Scientist: The surface this nanobody covers is a patch of helices and adjoining loops on an acyl-CoA synthetase from Actinomycetota.

The target sequence is: MHPGRHGGGSHQPGHPPLLRGDRAAARRGIGRALPGVEVRLAEDGEVLVRGGNVSPGYFRDPERTAETIDPDGWLQTGDIGTLDEDGYLTIIDRKKELLITAGGKNVSPANLEGLLKQHPLIGQACVVGDRRPYVAALIVLDAEVAPTWAQHNGLRFSSLADFSREPRVHAEIQQAVDDVNQRVSQVERVKRFVILPDEWTLDGEELTPTLKLKRRVIYQKYGEEIDRLYAPAGG

The starting binder is: QLQLVESGGGLVQAGGSMRLSCAASRNIIMYRLGWHRQAPGKQRELVAKIKSDFPVYADSVKGRFTISRDNTKNTVYLQMNSLKVEDTAVYYCAARDLPTGELYWGQGTQVTVSS

This is the structural model for those sequences.
């Protein structure tokens, strides 16, 4: 039951472990590092953390935690901040929620995803392309629409996974992508997509309780599928 | 922020018909729209939803209910025919913003089907 008007804001962005000039006690994971936790700033000012106890849920945002550990073990928090000489962390701002392609162009994934999801068969779309040469998309079929759509089009439906491999479905999604691409700038065009065999539900890990995408979880879980979208032609 | 206001509920005899309306406070073209209902003592359940011109119905209402939308009036409708006592519930309009996933609900309108 979801009566009333709960915007996405009430679903824990909450109080990220952000500190704004406050020397608050470190046990809350904000003000200064917990014992055994290191804090550093990247060249662009991004707050990085590392420690044996840094786990999913640091900063109370497990989606970001799960996606952003670099090869040296540093968690990239997505926050821009400063450290004073006493080790007190002050958070200035969040990085923008835009993709930046390898060519330096900003793209709004949510806008593209909304346009794609206007097609009945597209239940979820996750646009990818941060630091990549072009924009691509992961497509999840609408499990409630797909059986009815199959019936209307003279196709059998046995499972979402099987239906995701149906050539007629691929052609339909390609047309939806082509239609979106006519309405956006060249840098925003979705150049490639893959139809995933999975369903994303509230019981899974890909969505918040309000059915928003957990982008970092999705990027980590589907890393191989994403990499294939950027493989050279023929490969 | 999107506001949804339902109207058209009330008392109706079994076998009768009723049309619910849901007015939205702004343009609805980028939303998936639907109707849900909650009978006394039960969980809220989907009745019908529509994205673009493609409707999907719960099995219990197929052939009897029709969802439609009028984008020029920012309104979604539920035409309910061949009503049964089991259709008695509070009916809620819902809209899901396609870009953000944000879900909005109306306040609900009571439909009571008497035998």
């Amino acid at each position: 039951m979801h009566p009333g008007r709960h915007g996405g804001g009430s679903h824990q962005p909450g109080h990220p472990p952000l500190l704004r000039g406050d020397r608050a006690a470190a046990r809350r994971g904000i003000g200064r590092a917990l014992p055994g936790v290191e804090v550093r700033l990247a060249e662009d000012g991004e707050v990085l953390v590392r420690g044996g106890n840094v786990s999913p849920g640091y900063f109370r945002d497990p989606e970001r935690t799960a996606e952003t550990i670099d090869p040296d073990g540093w968690l990239q928090t997505g926050d821009i901040g400063t450290l004073d000489e006493d080790g007190y962390l002050t958070i200035i701002d969040r990085k923008k929620e835009l993709l930046i392609t390898a060519g330096g162009k900003n793209v709004s994934p949510a806008n593209l995803e909304g346009l794609l999801k206007q097609h009945p068969l597209i239940g979820q779309a996750c646009v990818v392309g941060d630091r990549r040469p072009y924009v691509a998309a992961l497509i999840v079929l609408d499990a409630e629409v797909a059986p009815t759509w199959a019936q209307h089009n003279g196709l059998r439906f046995s499972s979402l996974a099987d239906f995701s491999r149906e050539p007629r479905v691929h052609a339909e999604i390609q047309q939806a992508v082509d239609d979106v691409n006519q309405r956006v700038s060249q840098v925003e065009r979705v150049k490639r997509f893959v139809i995933l065999p999975d369903e994303w539900t509230l019981d899974g890990e890909e969505l918040t309780p309000t059915l928003k995408l957990k982008r970092r979880v999705i990027y980590q879980k589907y890393g191989e599928e994403i990499d294939r979208l950027y493989a050279p032609a023929g490969g | 922020q999107l506001q949804l206001v339902e109207s058209g509920g009330g008392l109706v005899q079994a076998g009768g018909s009723m049309r619910l309306s849901c007015a939205a406070s702004r343009n609805i073209i980028m939303y998936r729209l639907g109707w849900h209902r909650q009978a006394p003592g039960k969980q809220r359940e989907l009745v019908a939803k529509i994205k673009s011109d493609f409707p999907v119905y719960a099995d219990s209402v197929k052939g009897r209910f029709t969802i439609s939308r009028d984008n020029t009036k920012n309104t979604v409708y539920l035409q309910m025919n061949s009503l049964k006592v089991e259709d008695t519930a509070v009916y809620y309009c819902a809209a899901r913003d396609l870009p953000t996933g944000e879900l909005y609900w109306g306040q609900g309108t009571q439909v009571t089907v008497s035998s």

How should I read the comparisons?

Colleague: Structures and effects on binding alike come from computation, with nothing measured. Each candidate is built on the current lead and compared with it. Numbering is sequential along each chain, with no antibody scheme.

Scientist: What does V56R/E102S do, in binding loops CDR2 and CDR3?

Colleague: It is predicted to weaken binding greatly. The binder's Val56 rests against target Val145, while its Glu102 has no steady partner. A long, charged arginine may suit that nonpolar spot poorly, but no reliable pose emerges, and neither substitution is isolated.

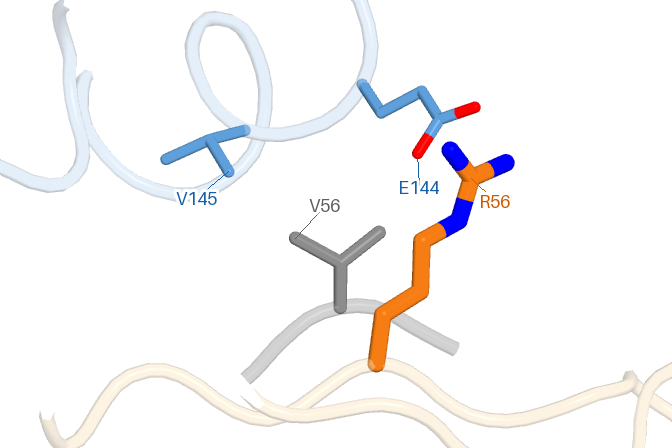
V56R near target Glu144 and Val145, with the old side chain gray, the new one orange and target residues blue. Dashes in these pictures mark polar contacts in a single prediction; the discussion ignores those that don't recur across predictions.

Scientist: And L98W/G101N, both in CDR3?

Colleague: That pair is computed to be strongly unfavorable. Binder Leu98 lies against the target helix at Gly114, Lys117 and Gln118, while binder Gly101 grazes target Thr210. Tryptophan may be too bulky there, though the candidate cannot be placed with confidence.

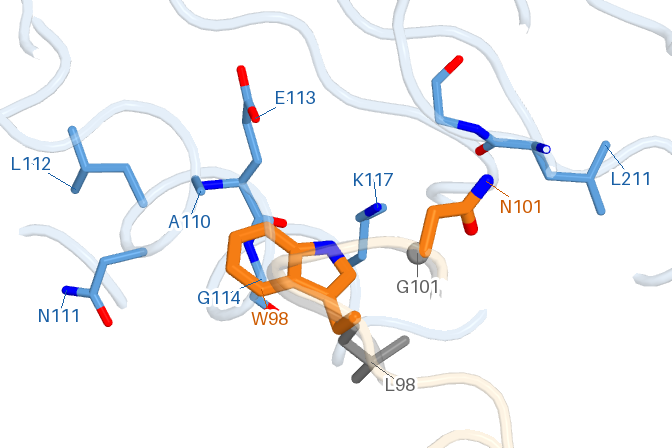
L98W/G101N laid onto the earlier pose, near target Gly114, Lys117 and Leu211.

Scientist: How does V56H/T100D fare?

Colleague: Predicted binding weakens sharply, and the pose is uncertain. The binder swaps the valine against target Val145 for a more polar ring, and puts a charge where its Thr100 brushes target Lys212. Either could be responsible.

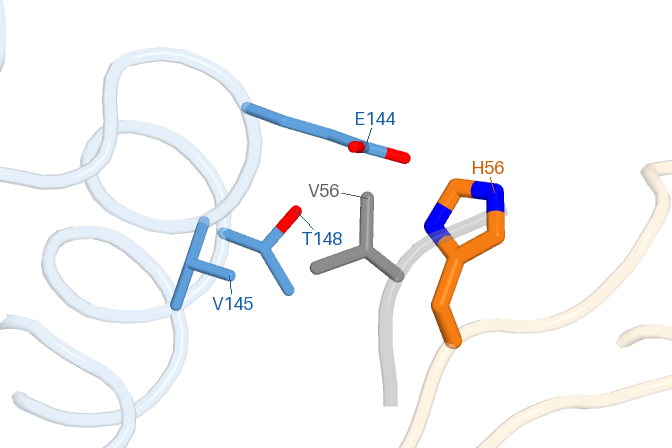
V56H beside target Glu144, Val145 and Thr148.

Scientist: What about P99A in CDR3?

Colleague: It is computed to be favorable and becomes the current lead. Binder Pro99 sits against target Gly114, whereas alanine only skims Ala110 and Gly114 in a shifted pose. Removing proline's ring may let the loop settle differently; the contacts alone don't explain the gain.

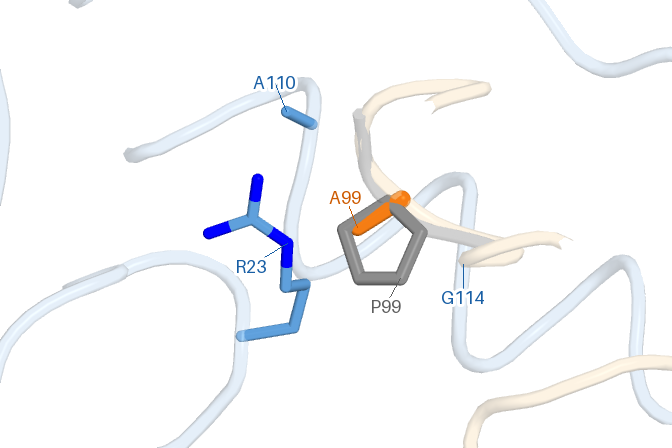
P99A near target Ala110 and Gly114, with the old binder laid onto the new pose.

Scientist: What happens with D97S/L98F?

Colleague: This candidate is predicted to weaken binding. Binder position 97 has no steady contact either way, and phenylalanine keeps leucine's partners. But the pose moves: binder Ile29 loses its backbone hydrogen bond to target Gln118, and binder Lys51 stops packing against Lys117 and Gln118. Those losses may outweigh a new salt bridge from binder Arg32 to target Glu144.

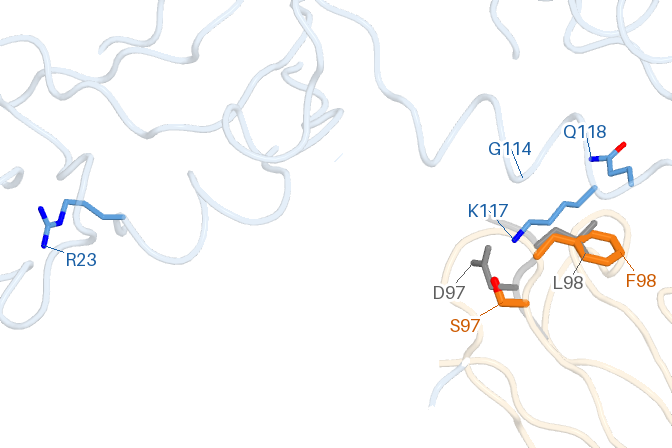
D97S/L98F with target Gly114, Lys117 and Gln118.

Scientist: And K51Q, in CDR2?

Colleague: It is computed to be highly unfavorable. In the current lead, Lys51 hydrogen-bonds to the target backbone at Lys117 and Ile122 and forms a salt bridge with Asp142. Glutamine is shorter and neutral, so it probably cannot serve those oxygens together. It yields no dependable pose.

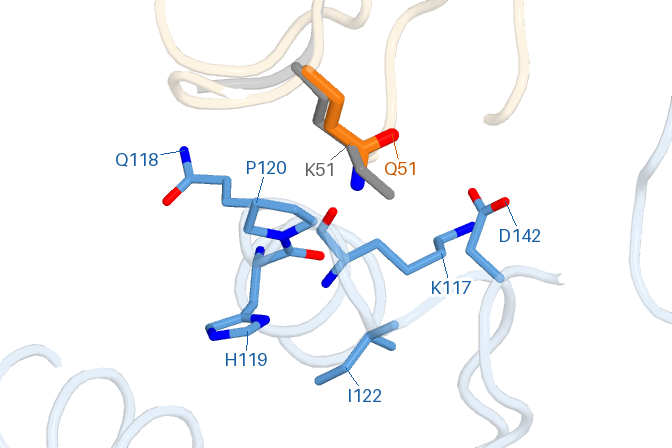
K51Q laid onto the earlier pose, near target Lys117, Ile122 and Asp142.

Scientist: What comes of D97F/L98I?

Colleague: Binding is predicted to weaken greatly, with no trustworthy pose. Isoleucine branches closer to the backbone than leucine and may fit the target helix poorly, but the binder's new aromatic ring at 97 could also matter.

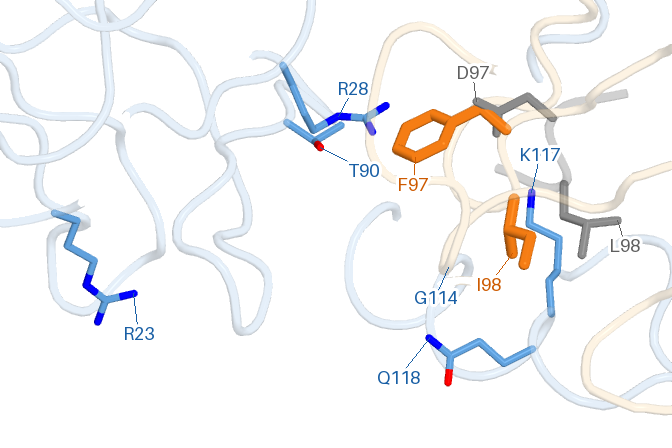
D97F/L98I near target Gly114, Lys117 and Gln118.

Scientist: How about M30I/D97E, spanning CDR1 and CDR3?

Colleague: It is computed to be roughly neutral, so the current lead stays. Binder Met30 lies against target Gly114, Leu115 and Gln118; isoleucine just grazes Gln118, and binder position 97 remains unengaged. The binder's Ile29 and Lys51 also lose contacts, perhaps offset by its Arg32 pairing with target Glu144.

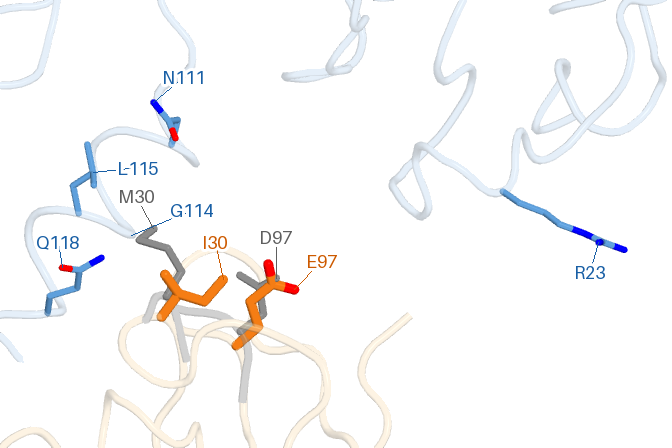
M30I/D97E with target Gly114, Leu115 and Gln118.

Scientist: What does A99V do?

Colleague: It is predicted to weaken binding severely. The binder's Ala99 lightly touches the target helix at Ala110 and Gly114. Valine's branched side chain may crowd that approach or strain the loop, though there is no reliable pose to check.

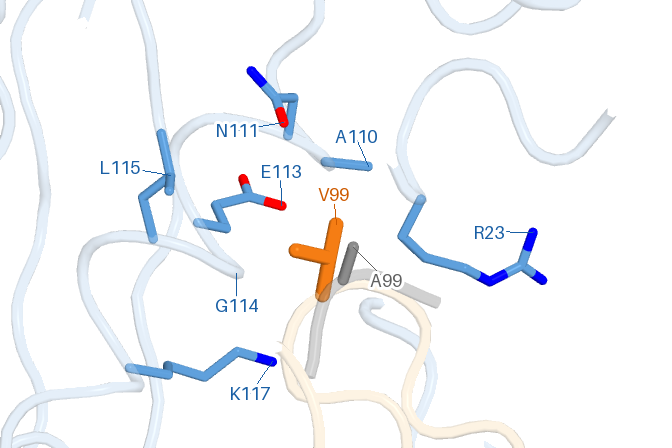
A99V laid onto the earlier pose, near target Ala110 and Gly114.

Scientist: And M30L/G101N?

Colleague: This pair is predicted to strengthen binding and joins P99A in the current lead. Where glycine only brushes target Thr210, binder Asn101 packs against Leu211 and hydrogen-bonds to its backbone, while binder Arg96 leaves that leucine. Binder Thr100 gains a backbone hydrogen bond to target Lys212, and binder Leu30 keeps target Leu115 and Gln118 but loses Gly114. The new amide plausibly anchors CDR3, although the credit belongs to the pair.

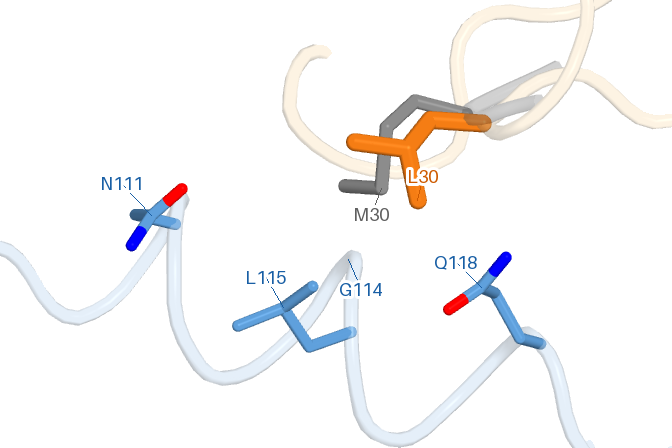
M30L beside target Gly114, Leu115 and Gln118.

Scientist: Where does L98F/A99V come out?

Colleague: It is computed to be very unfavorable. The binder's Phe98 loses leucine's packing and backbone hydrogen bond with target Lys117, and its Val99 makes only glancing contacts. That agrees with A99V alone, though phenylalanine may contribute.

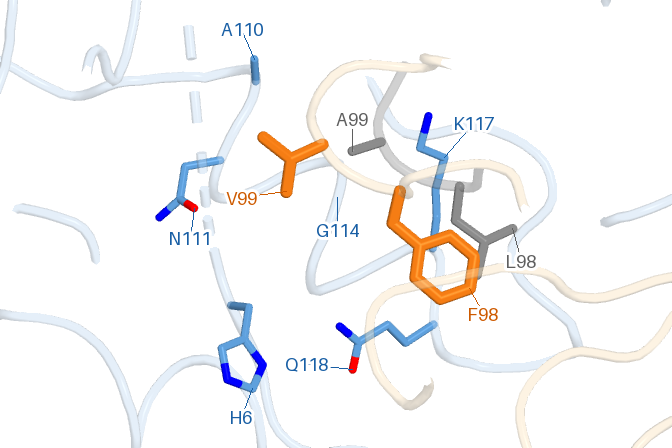
L98F/A99V with target Ala110, Gly114, Lys117 and Gln118.

Scientist: What about L30N/S52T, in CDR1 and CDR2?

Colleague: Together they are predicted to weaken binding. Binder Asn30 trades packing against target Leu115 and Gln118 for a hydrogen bond to Gln118. Binder Thr52 bonds to the backbone of that glutamine, a residue serine only skims. However, the binder's Ile29 loses its own bond there and its Lys51 stops packing against target Lys117, so the new bonds may not repay the losses.

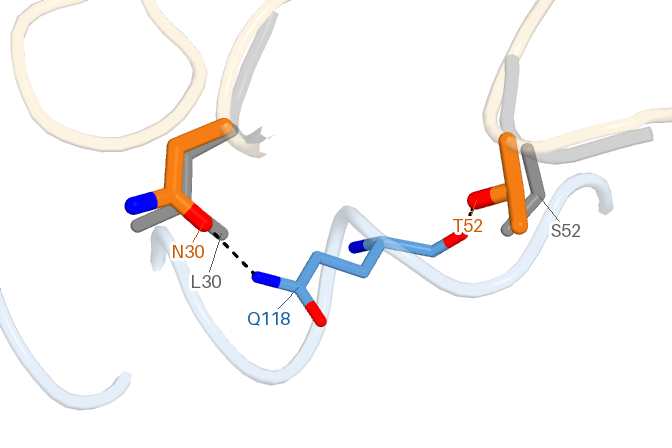
L30N/S52T at target Gln118, with the old binder laid onto the new pose.

Scientist: And L30M/A99V?

Colleague: Predicted binding weakens greatly. Binder Met30 regains target Gly114, and binder Val99 presses against target Ala110 as the pose shifts. The added contacts don't explain the loss, but valine is the likelier cause, given its effect alone.

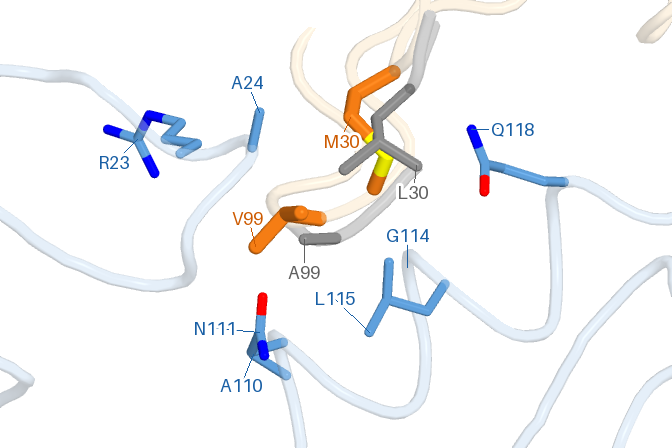
L30M/A99V near target Ala110, Gly114, Leu115 and Gln118.

Scientist: How does R32L/E102P compare, in CDR1 and CDR3?

Colleague: It is computed to be strongly unfavorable. Binder position 32 loses its slight contact with target Asp142. Target Lys212 loses both the salt bridge that binder Glu102 makes in the current lead and the backbone hydrogen bond from binder Thr100. Proline removes a charge and may distort CDR3, but its effect is not isolated.

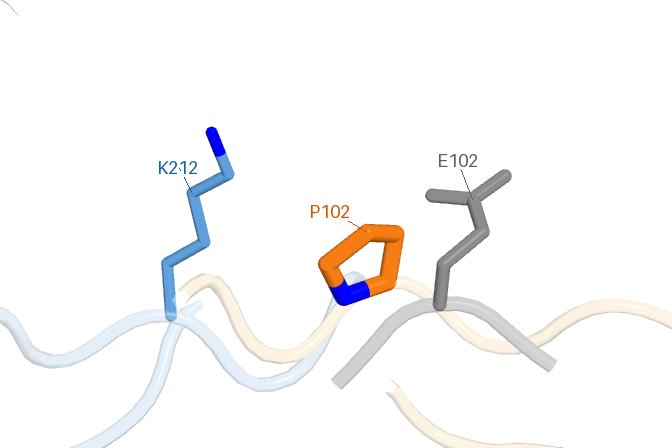
E102P beside target Lys212.

Scientist: What follows from K49N/L98V, in CDR2 and CDR3?

Colleague: Binding is predicted to weaken. Binder Lys49's salt bridge to target Glu144 becomes a hydrogen bond, and the binder's shorter Val98 keeps target Lys117 but loses Gly114 and Gln118. Lost charge pairing and thinner packing may both count.

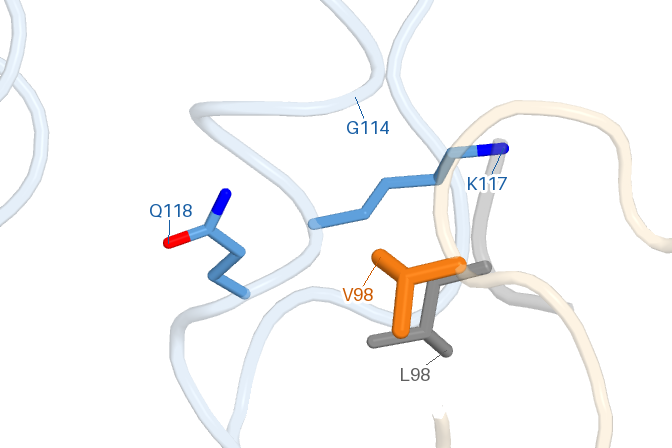
L98V with target Gly114, Lys117 and Gln118.

Scientist: And R32E?

Colleague: It is computed to be favorable and is carried into the current lead. Arginine grazes target Asp142, whereas glutamate puts a like charge nearby, which should repel. In the shifted pose, binder Lys49 pairs with Asp142 and binder Ser52 bonds to target Gln118's backbone, while the binder's Ile29, Leu30 and Thr100 lose contacts. The Lys49 bridge also appears in unfavorable candidates, so the contacts don't fully explain this gain.

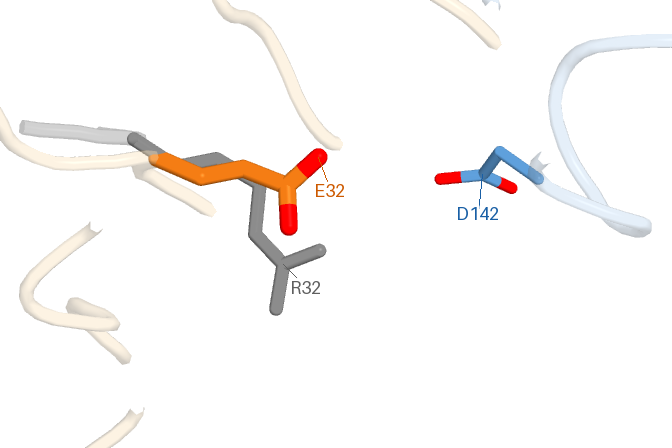
R32E beside target Asp142.

Scientist: What does L30N/A99P do?

Colleague: It is predicted to strengthen binding and becomes the current lead. Binder Asn30 replaces packing with a hydrogen bond to target Gln118, and binder Pro99 rests on target Gly114, which alanine only brushes. Both residues appear on the losing side of earlier comparisons, so their value may depend on the surrounding sequence and pose.

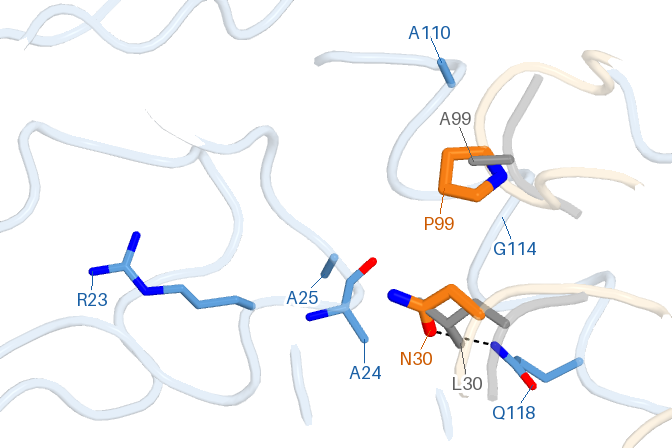
L30N/A99P near target Ala110, Gly114 and Gln118.

Scientist: Which candidate ranks highest overall?

Colleague: That one, predicted to bind far more strongly than the start. With proline restored at 99, its net substitutions are M30N/R32E/G101N.

Its sequence is: QLQLVESGGGLVQAGGSMRLSCAASRNIINYELGWHRQAPGKQRELVAKIKSDFPVYADSVKGRFTISRDNTKNTVYLQMNSLKVEDTAVYYCAARDLPTNELYWGQGTQVTVSS

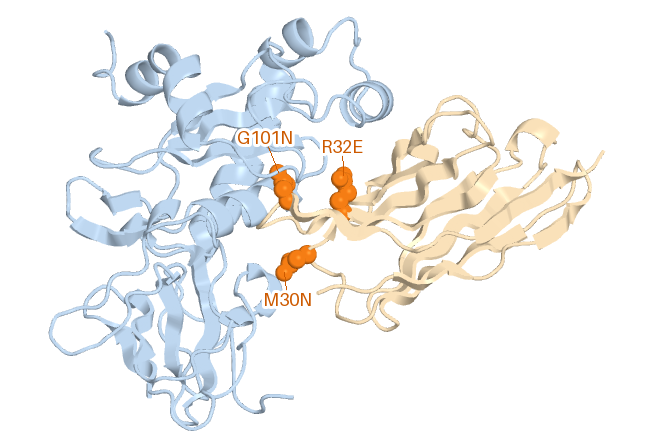
The whole final complex, with the target pale blue, the binder pale orange and side chains differing from the start as orange spheres.

Scientist: So what does this target want from a binder?

Colleague: In CDR2, the predictions favor lysine at 51 for the target backbone at Lys117 and Ile122, and lysine at 49 for the acidic Asp142 and Glu144. Nonpolar packing comes from binder Val56, against target Val145 and Thr148, and from the aromatic binder Phe54, never varied, which also reaches target Pro120, Trp149 and His152.

In CDR3, they favor leucine at 98 against the target helix, proline or alanine at 99 depending on context, and asparagine at 101, which in the confidently modelled final interface hydrogen-bonds to target Lys117, Gln124 and the Leu211 backbone. In CDR1, they favor glutamate over arginine at 32 and, alongside binder Pro99, asparagine at 30 for target Gln118.

They argue most directly against valine at binder position 99 and glutamine at 51. Paired substitutions also suggest avoiding large polar residues at 56, aromatic or beta-branched residues at 98, and proline at 102.